Design review of an antibody Fv against a bacterial IS200/IS605 family transposase

Target transposase, possibly a single domain: MPHRSFSKIYLHITWHTKENRPLIDQKSLKSLQQLVRIRCEIEREVQFITFGGYQNYVHLAVKIPPTLNISKWIGEIKGYTSHELTTRTQTKQFSWQEGYGVVSFSSRDFNMIVNYVENQEEHHQSNNLFDNLEKITE

Starting Fv: VH: EVQLQESGPGLVKPSQSLSLTCTVTGYSITGWFEWNWLRQLPGNKLEWMGYITTSGDTEYNPSLKRRISITRDTSKNQFFLQLNSVTTEDTATYYCARSRVSLVNYMSYWGQGTSVTVSS VL: DIQMTQTTSSLSASLGDRVTISCRASQDIDNMLNWYQQKPDGTVKLLIYYAQVLKSGVPSRFSGSGSGTDYSLTISNLDQDDIATYFCQQGYSEPFTFGGGTKLEIK

This is the structural model for those sequences.
């Protein structure tokens, strides 16, 4: 009979707008930050860390339980946020591209990952991009 | 590298308006950031005054809302503070700062600060 | 308005020491607490945001901790360059507010 388990799983998750179209502006990014945080907070044992993005993609850092069905959960976040943005902003045509990128990271890299996610615009302007965090299979 | 620099008169008479300029280099003020004014009153009292966004929207500290205006000139890469009907209690060091679009608001880059005295 | 309190206004320590500066919020601010360093010349730099995240380029001897209403900045292995006033700031809700500062002196 299993008792207690120790788990420390940090994920960096990224996904893109449909066809990489620049559908995200500052106002919609703030809305997305709030919506994604809500979805993280209602999910058992998920800890929201930070969320950021640029015109055509977003990044999410979280701590998750080992029991989380990652693909289903990300699908639910994408469905929820797409619906809410379309409904609230009247920018109809907002949709996400199918797929996502997921990479785990250690607590040693915590500051580096959070700084990267929080400063997306600066990284793109300076062309200082971390390839392993941007990767999505196409 | 982003740099911010405040400029304007260091002395203003009571009841007049205080006008300051923040000149930004190394980054366009039309980028995805919030452009803030802050001040440090006597006794180490730092006060957030307000910001202007990329789209030109403003948010102001309620304590200043009737007297403050923040505007910008994107062609000069500058943003401005106007504080009307000043009193000696507006004597402070004024800072401009950049904050990013985030759940938590933090000022990642600050100007050098400029001292303003309100005195007759 | 959320009030931020730094009860220690001045602190004196020796080179190589470890010091802790406290900050308390008048309500839960959900780790949306930032720390700034103001040098004697008036220059201000962000050290830590979101309670514990070091800004890029900040030495690892700075660390932040706390949650809810109570937060701390710890500076290990004090250096002459650490002579400054340290401010906490809540970034939770407008108007964003600051603590009164803690001046650090090296004796």
């Amino acid at each position: 009979m299993p008792h207690r388990s120790f788990s420390k799983i940090y994920l960096h998750i990224t996904w893109h707008t449909k066809e990489n179209r620049p559908l995200i502006d500052q106002k919609s990014l703030k809305s997305l930050q709030q919506l994604v945080r809500i979805r993280c907070e209602i999910e058992r044992e998920v800890q929201f860390i930070t969320f950021g993005g640029y015109q055509n993609y977003v990044h999410l850092a979280v701590k998750i339980p080992p029991t989380l069905n990652i693909s289903k959960w990300i699908g639910e976040i994408k469905g929820y946020t797409s619906h809410e943005l379309t409904t609230r902003t009247q920018t109809k045509q907002f949709s996400w591209q199918e797929g996502y990128g997921v990479v785990s990271f250690s607590s040693r890299d915590f500051n580096m990952i959070v700084n990267y996610v929080e400063n997306q615009e600066e990284h793109h302007q300076s062309n200082n991009l971390f390839d392993n965090l941007e990767k999505i299979t196409e | 590298e982003v740099q911010l620099q405040e400029s304007g008169p260091g002395l203003v008479k009571p009841s007049q308006s205080l006008s300051l300029t923040c000149t930004v280099t190394g980054y366009s003020i039309t980028g995805w950031f919030e452009w803030n004014w802050l001040r440090q009153l006597p006794g180490n009292k730092l006060e957030w005054m307000g910001y202007i966004t990329t789209s030109g929207d403003t948010e102001y500290n309620p304590s200043l809302k009737r007297r403050i205006s923040i505007t910008r000139d994107t062609s000069k890469n500058q943003f401005f503070l106007q504080l009307n009907s000043v009193t000696t209690e507006d004597t402070a060091t004024y800072y401009c700062a950049r904050s990013r679009v985030s759940l938590v608001n933090y000022m990642s880059y600050w100007g050098q600060g400029t001292s303003v005295t309100v005195s007759s | 308005d959320i009030q931020m309190t730094q009860t220690t206004s001045s602190l004196s320590a020796s080179l190589g020491d470890r010091v802790t500066i406290s900050c308390r919020a008048s309500q839960d601010i959900d780790n949306m607490l930032n720390w700034y360093q103001q040098k004697p010349d008036g220059t201000v730099k962000l050290l830590i945001y979101y309670a514990q995240v070091l800004k890029s380029g900040v030495p690892s001897r700075f660390s932040g901790s706390g949650s809810g209403t109570d937060y701390s900045l710890t500076i290990s292995n004090l250096d002459q360059d650490d002579i400054a006033t340290y401010f906490c700031q809540q970034g939770y809700s407008e108007p964003f507010t600051f603590g009164g500062g803690t001046k650090l002196e090296i004796k």

The starting design sat across a mostly helical face of the target. Heavy W32, V101 and L103 lay along the target surface from I24 to R37, while light Y49 and V53 rested against target V114. Salt bridges joined heavy E34 to target K30, heavy R98 to target E122, and light D30 to target R37. Structures and binding outcomes alike were computed by a predictive model, not measured.

Numbering is sequential along each chain. Binder residues are marked heavy or light, and unmarked residues are the target's. The parent is the best design at each point.

1. Heavy S55→D/L103→T with light M32→F/F96→W came out behind the starting design in the prediction. Heavy T103 hydrogen-bonded to T50 but gave up the leucine's contact with R37, which light F32 now covered along with F48. Heavy D55 put negative charge beside D25, and light W96 stayed off the target. Hydrogen bonds from heavy Y106 to E118 and light L54 to N115 disappeared, perhaps outweighing the gains. The starting design was kept.

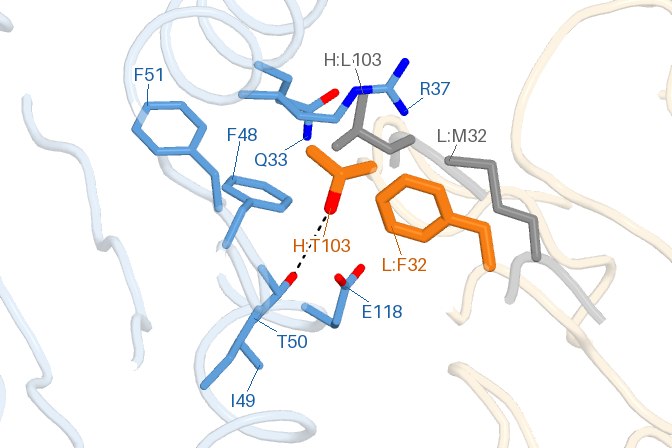
Heavy L103→T and light M32→F near target Q33, R37, F48 and T50, with old side chains gray, new ones orange and target residues blue. In every panel, a dashed line is a polar contact in that particular model; only those that persist from model to model count as bonds in the text.

2. Heavy F33→K/T54→S/S55→D with light Q52→K came out ahead in the prediction and became the parent. Heavy K33 kept the backbone hydrogen bond to Q26 and added salt bridges to E121 and E122, an acidic patch that plausibly suited lysine better than phenylalanine. Heavy S54 preserved the threonine's bonding to Q26, light K52 settled against F110, and heavy D57 paired with K27. Heavy D55 again lay near D25, so that like charge seemed tolerable.

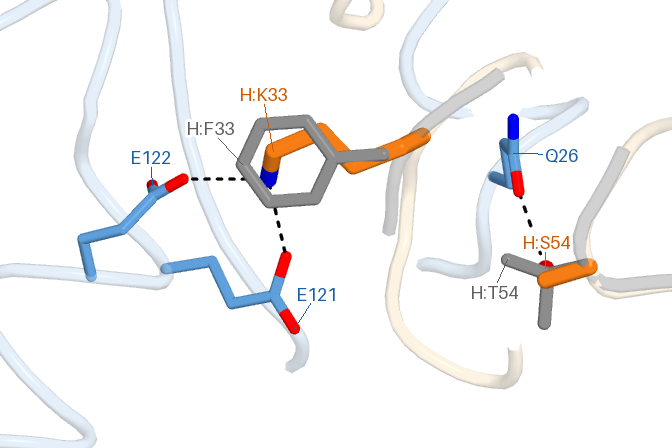
Heavy F33→K/T54→S with target Q26, E121 and E122.

3. With heavy E34→R/S102→G, the prediction put the variant behind, and the parent stayed. Heavy R34 replaced a salt bridge to K30 with like-charge opposition, and heavy G102 had no hydroxyl to offer E118. Light E94 picked up K30, but heavy D57 lost K27 and heavy S54 lost its backbone bond to Q26. Either swap could have caused the decline.

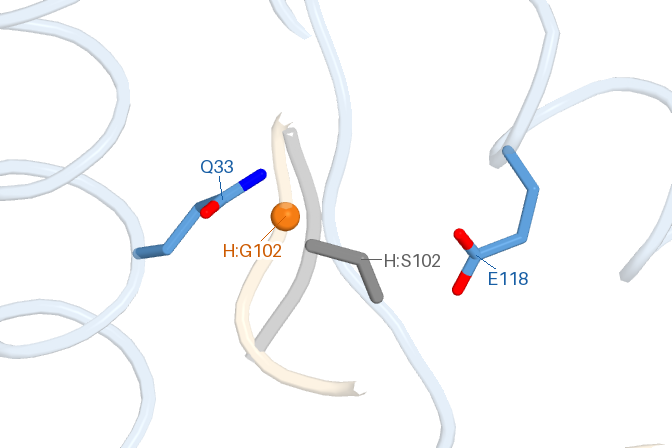
Heavy S102→G with target Q33 and E118.

4. Heavy D57→E with light K52→Q came out about level in the prediction and was not kept. The longer acid still paired with K27, while light Q52 only grazed F110 and N111. The lysine's contact with F110 had therefore probably contributed little to the gain in variant 2.

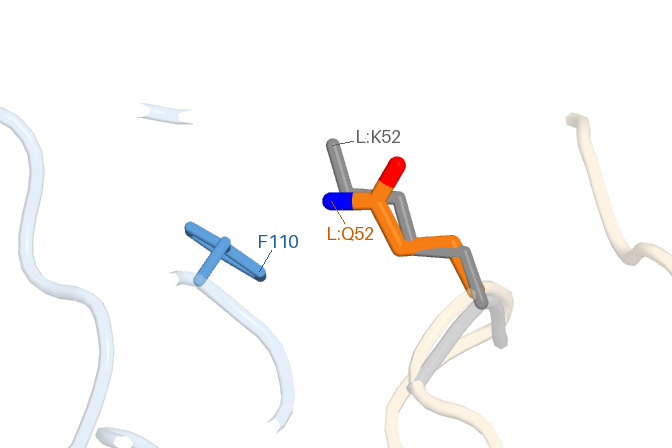
Light K52→Q beside target F110.

5. The prediction placed heavy W32→M with light K55→Y ahead, making this the new parent. Heavy M32 kept contact with D25, Q26, L29 and Y54 but gave up I24, Q55 and a backbone bond to E121. Light Y55, like the lysine, only skimmed N115. Heavy T53 closed onto Q26 and light Y49 onto N115, so the Fv may have seated better, though neither swap was tested alone.

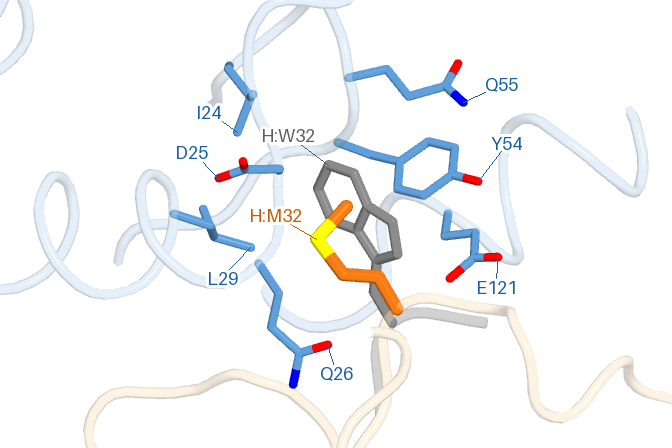
Heavy W32→M among target I24, D25, Q26, L29, Y54, Q55 and E121.

6. Heavy M32→W/D55→S/R100→P/M107→F finished roughly even with the parent in the prediction and was set aside. Heavy W32 regained its wider footprint and heavy S55 removed the charge near D25, but heavy P100 largely gave up the arginine's contact with E118. Heavy F107 stayed clear of the target. Heavy N105 bonded to K30, while heavy T53 left Q26. Effects may have cancelled, so the result did not settle whether methionine or tryptophan was preferable at heavy 32.

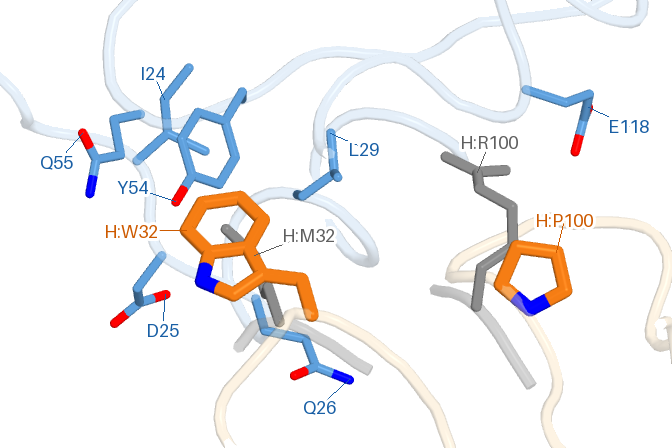
Heavy M32→W/R100→P with target residues including Q26, L29, Y54 and E118.

7. Heavy G31→I/D57→S/L103→F/Y106→Q fell far behind in the prediction and was dropped. The model could not place this variant reliably, leaving only the old contacts as clues. Heavy L103 had fitted against Q33, Q34, R37 and F48, where a rigid ring may have fitted poorly, and heavy Y106 had bonded to E118, which glutamine might not reach. Heavy G31 had only brushed E121, and heavy D57 had no persistent contact in this parent.

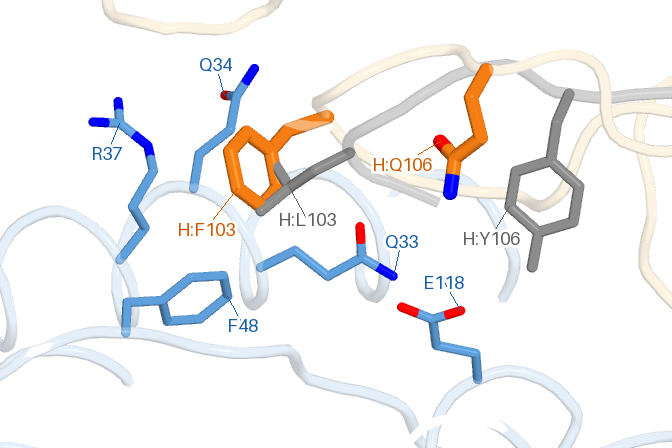
Heavy L103→F/Y106→Q with target Q33, Q34, R37, F48 and E118.

8. Heavy S102→A with light S56→G came out far behind in the prediction, so the parent stood. Heavy A102 lost the serine's hydrogen bond to E118, although its backbone bonded to Q33. Light G56 made a backbone bond to N115, but light Y49 and L54 both lost their hold on that residue. As in variant 3, removing the hydroxyl at heavy 102 accompanied a setback, suggesting that it mattered without isolating it.

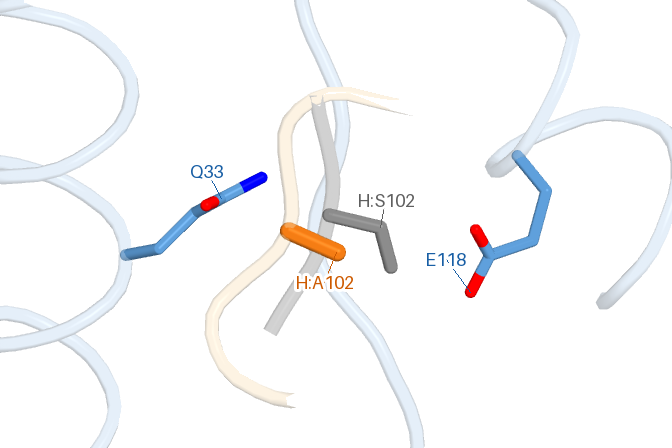
Heavy S102→A with target Q33 and E118.

9. For heavy K33→Y with light M32→F, the predicted result was far behind the parent, and the variant was discarded. No trustworthy binding position emerged. Heavy K33 had formed a salt bridge with E121, which tyrosine could not replace, while light M32 had only grazed R37. Losing the charge may have hurt, but the starting design had docked with an aromatic at heavy 33. Light F32, also present in variant 1, remained a suspect.

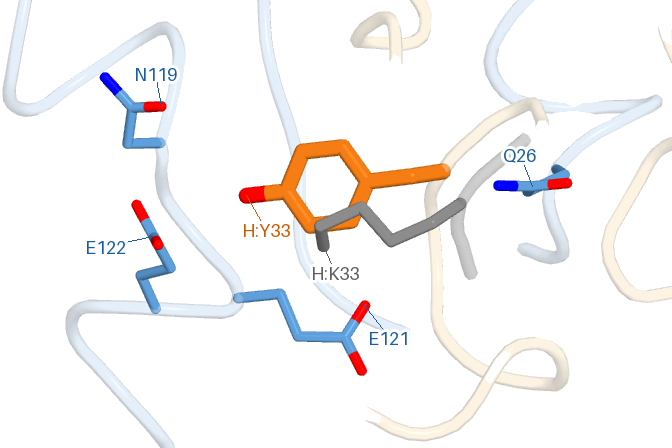
Heavy K33→Y with target Q26, N119, E121 and E122.

10. Heavy R100→P with light F96→Y moved ahead in the prediction and took over as parent. The contacts did not explain why: heavy P100 touched E118 less than the arginine had, and light 96 made no lasting target contact before or after. Proline may have stiffened CDR-H3 in a useful shape, but it had also appeared in variant 6 without a net gain, so the credit stayed with the pair.

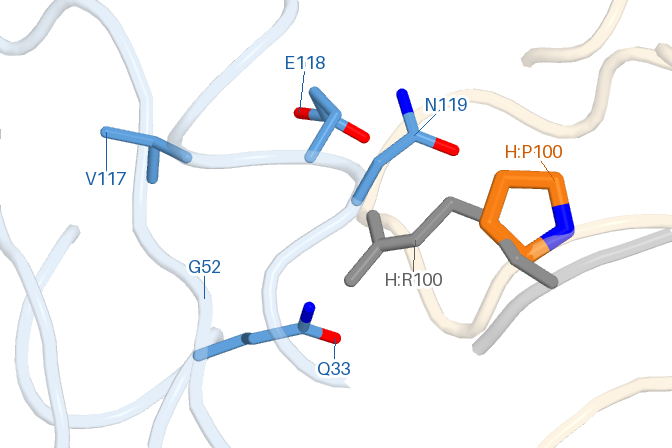
Heavy R100→P near target Q33, G52, V117, E118 and N119.

11. Heavy Y27→M/L103→G with light Y50→A/V53→L landed far behind in the prediction and was not carried forward. Its placement was too uncertain to read new contacts. Heavy Y27 had bonded to E121 and lain against E121 and E122, while heavy L103 had covered Q33, R37 and F48. Removing that hydroxyl and that nonpolar side chain probably weakened separate anchors at once. Light V53 had rested on N111 and V114, and light Y50 had scarcely reached I49.

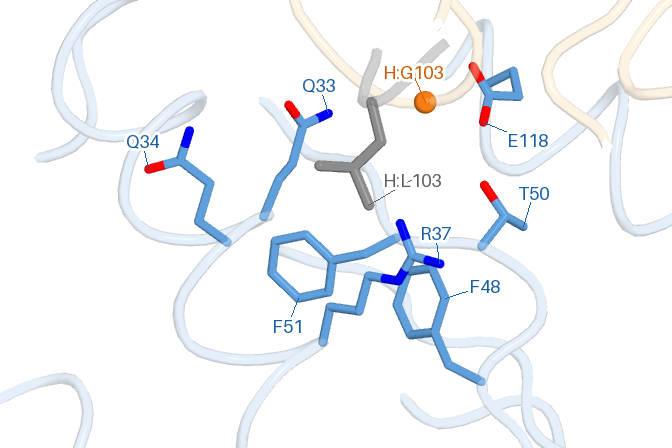
Heavy L103→G, laid onto the parent's pose, with target residues including Q33, R37 and F48.

12. Heavy V104→N/M107→F left the prediction essentially unchanged, and the parent was retained. Neither position engaged the target consistently, before or after, which likely explained the tolerance. Light Y50 gained a hydrogen bond to E118, while light L54 lost its backbone bond to N111.

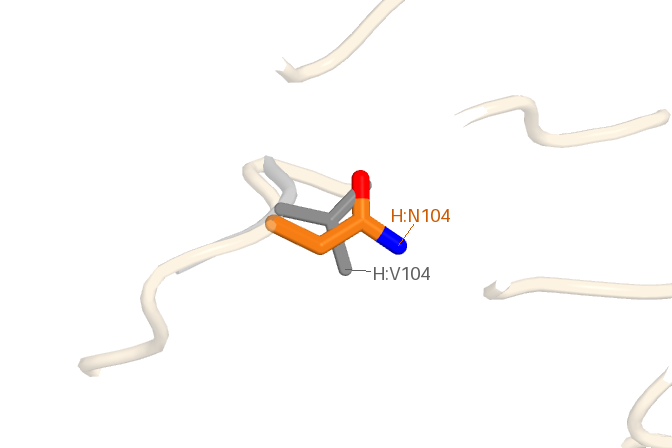
Heavy V104→N, with no target residue close enough to draw.

13. Heavy S54→K with light Y49→N ended far behind in the prediction and was rejected. Heavy K54 lost the serine's side-chain and backbone bonding to Q26. Light Y49, a framework residue, had spread across V114, N115 and E118 and hydrogen-bonded to N115, whereas the shorter asparagine held none of them. Light L54 also let go of N115. Both chains lost a foothold, so the cost could not be assigned to either swap.

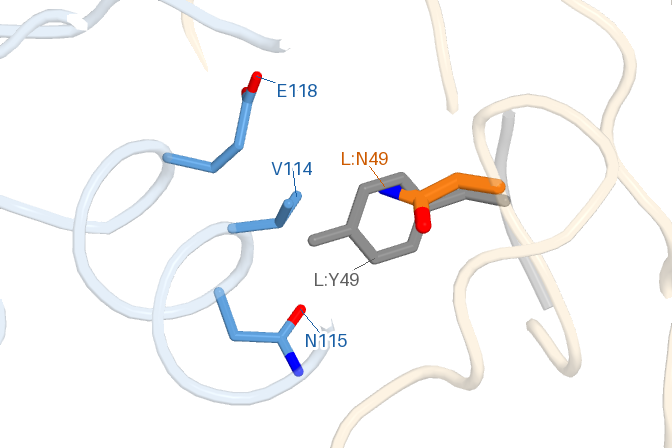
Light Y49→N with target V114, N115 and E118.

14. In the prediction, heavy V104→N with light S93→T came out about even, leaving the parent in place. Neither position made a sustained target contact. As in variant 12, light Y50 gained a bond to E118 and light L54 lost one to N111, suggesting a small, neutral rearrangement linked to the shared heavy N104.

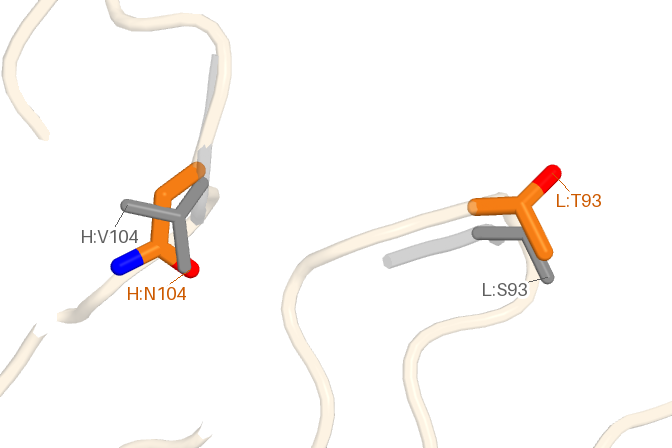
Heavy V104→N and light S93→T, with no target residue near enough to show.

The best design was variant 10, which came out far ahead of the start in the prediction, with a confidently modelled interface. It carried heavy W32→M/F33→K/T54→S/S55→D/R100→P and light Q52→K/K55→Y/F96→Y.

Final Fv: VH: EVQLQESGPGLVKPSQSLSLTCTVTGYSITGMKEWNWLRQLPGNKLEWMGYITSDGDTEYNPSLKRRISITRDTSKNQFFLQLNSVTTEDTATYYCARSPVSLVNYMSYWGQGTSVTVSS VL: DIQMTQTTSSLSASLGDRVTISCRASQDIDNMLNWYQQKPDGTVKLLIYYAKVLYSGVPSRFSGSGSGTDYSLTISNLDQDDIATYFCQQGYSEPYTFGGGTKLEIK

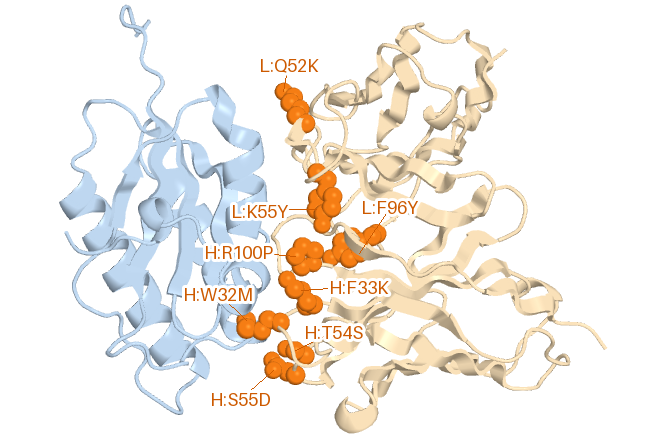
The whole final complex, with the target pale blue, the binder pale orange and side chains that differ from the start as orange spheres.

The predictions favored matching this target's charged patches: heavy K33 and R98 toward the acidic E121–E122 patch, heavy E34 toward K30, and light D30 toward R37, with either acid serving at heavy 57 near K27. They also favored hydroxyl side chains, namely a small one at heavy 54 for Q26, heavy S102 and Y106 for E118, and heavy Y27 for E121. Close surface contact came from methionine or tryptophan at heavy 32, heavy V101 along Q26 to K30, heavy L103 against Q33, R37 and F48, and light Y49 and V53 around V114 and N115.

Since swaps always came in groups, the cautions are inferences. The predictions argued against a positive charge facing K30, removing the hydroxyl at heavy 102, lysine at heavy 54, shrinking light Y49, and tyrosine at heavy 33 combined with phenylalanine at light 32. Every variant that replaced heavy L103, whether with something smaller or bulkier, came out behind. Heavy 104, heavy 107 and light 93 accepted the swaps tried with little predicted effect.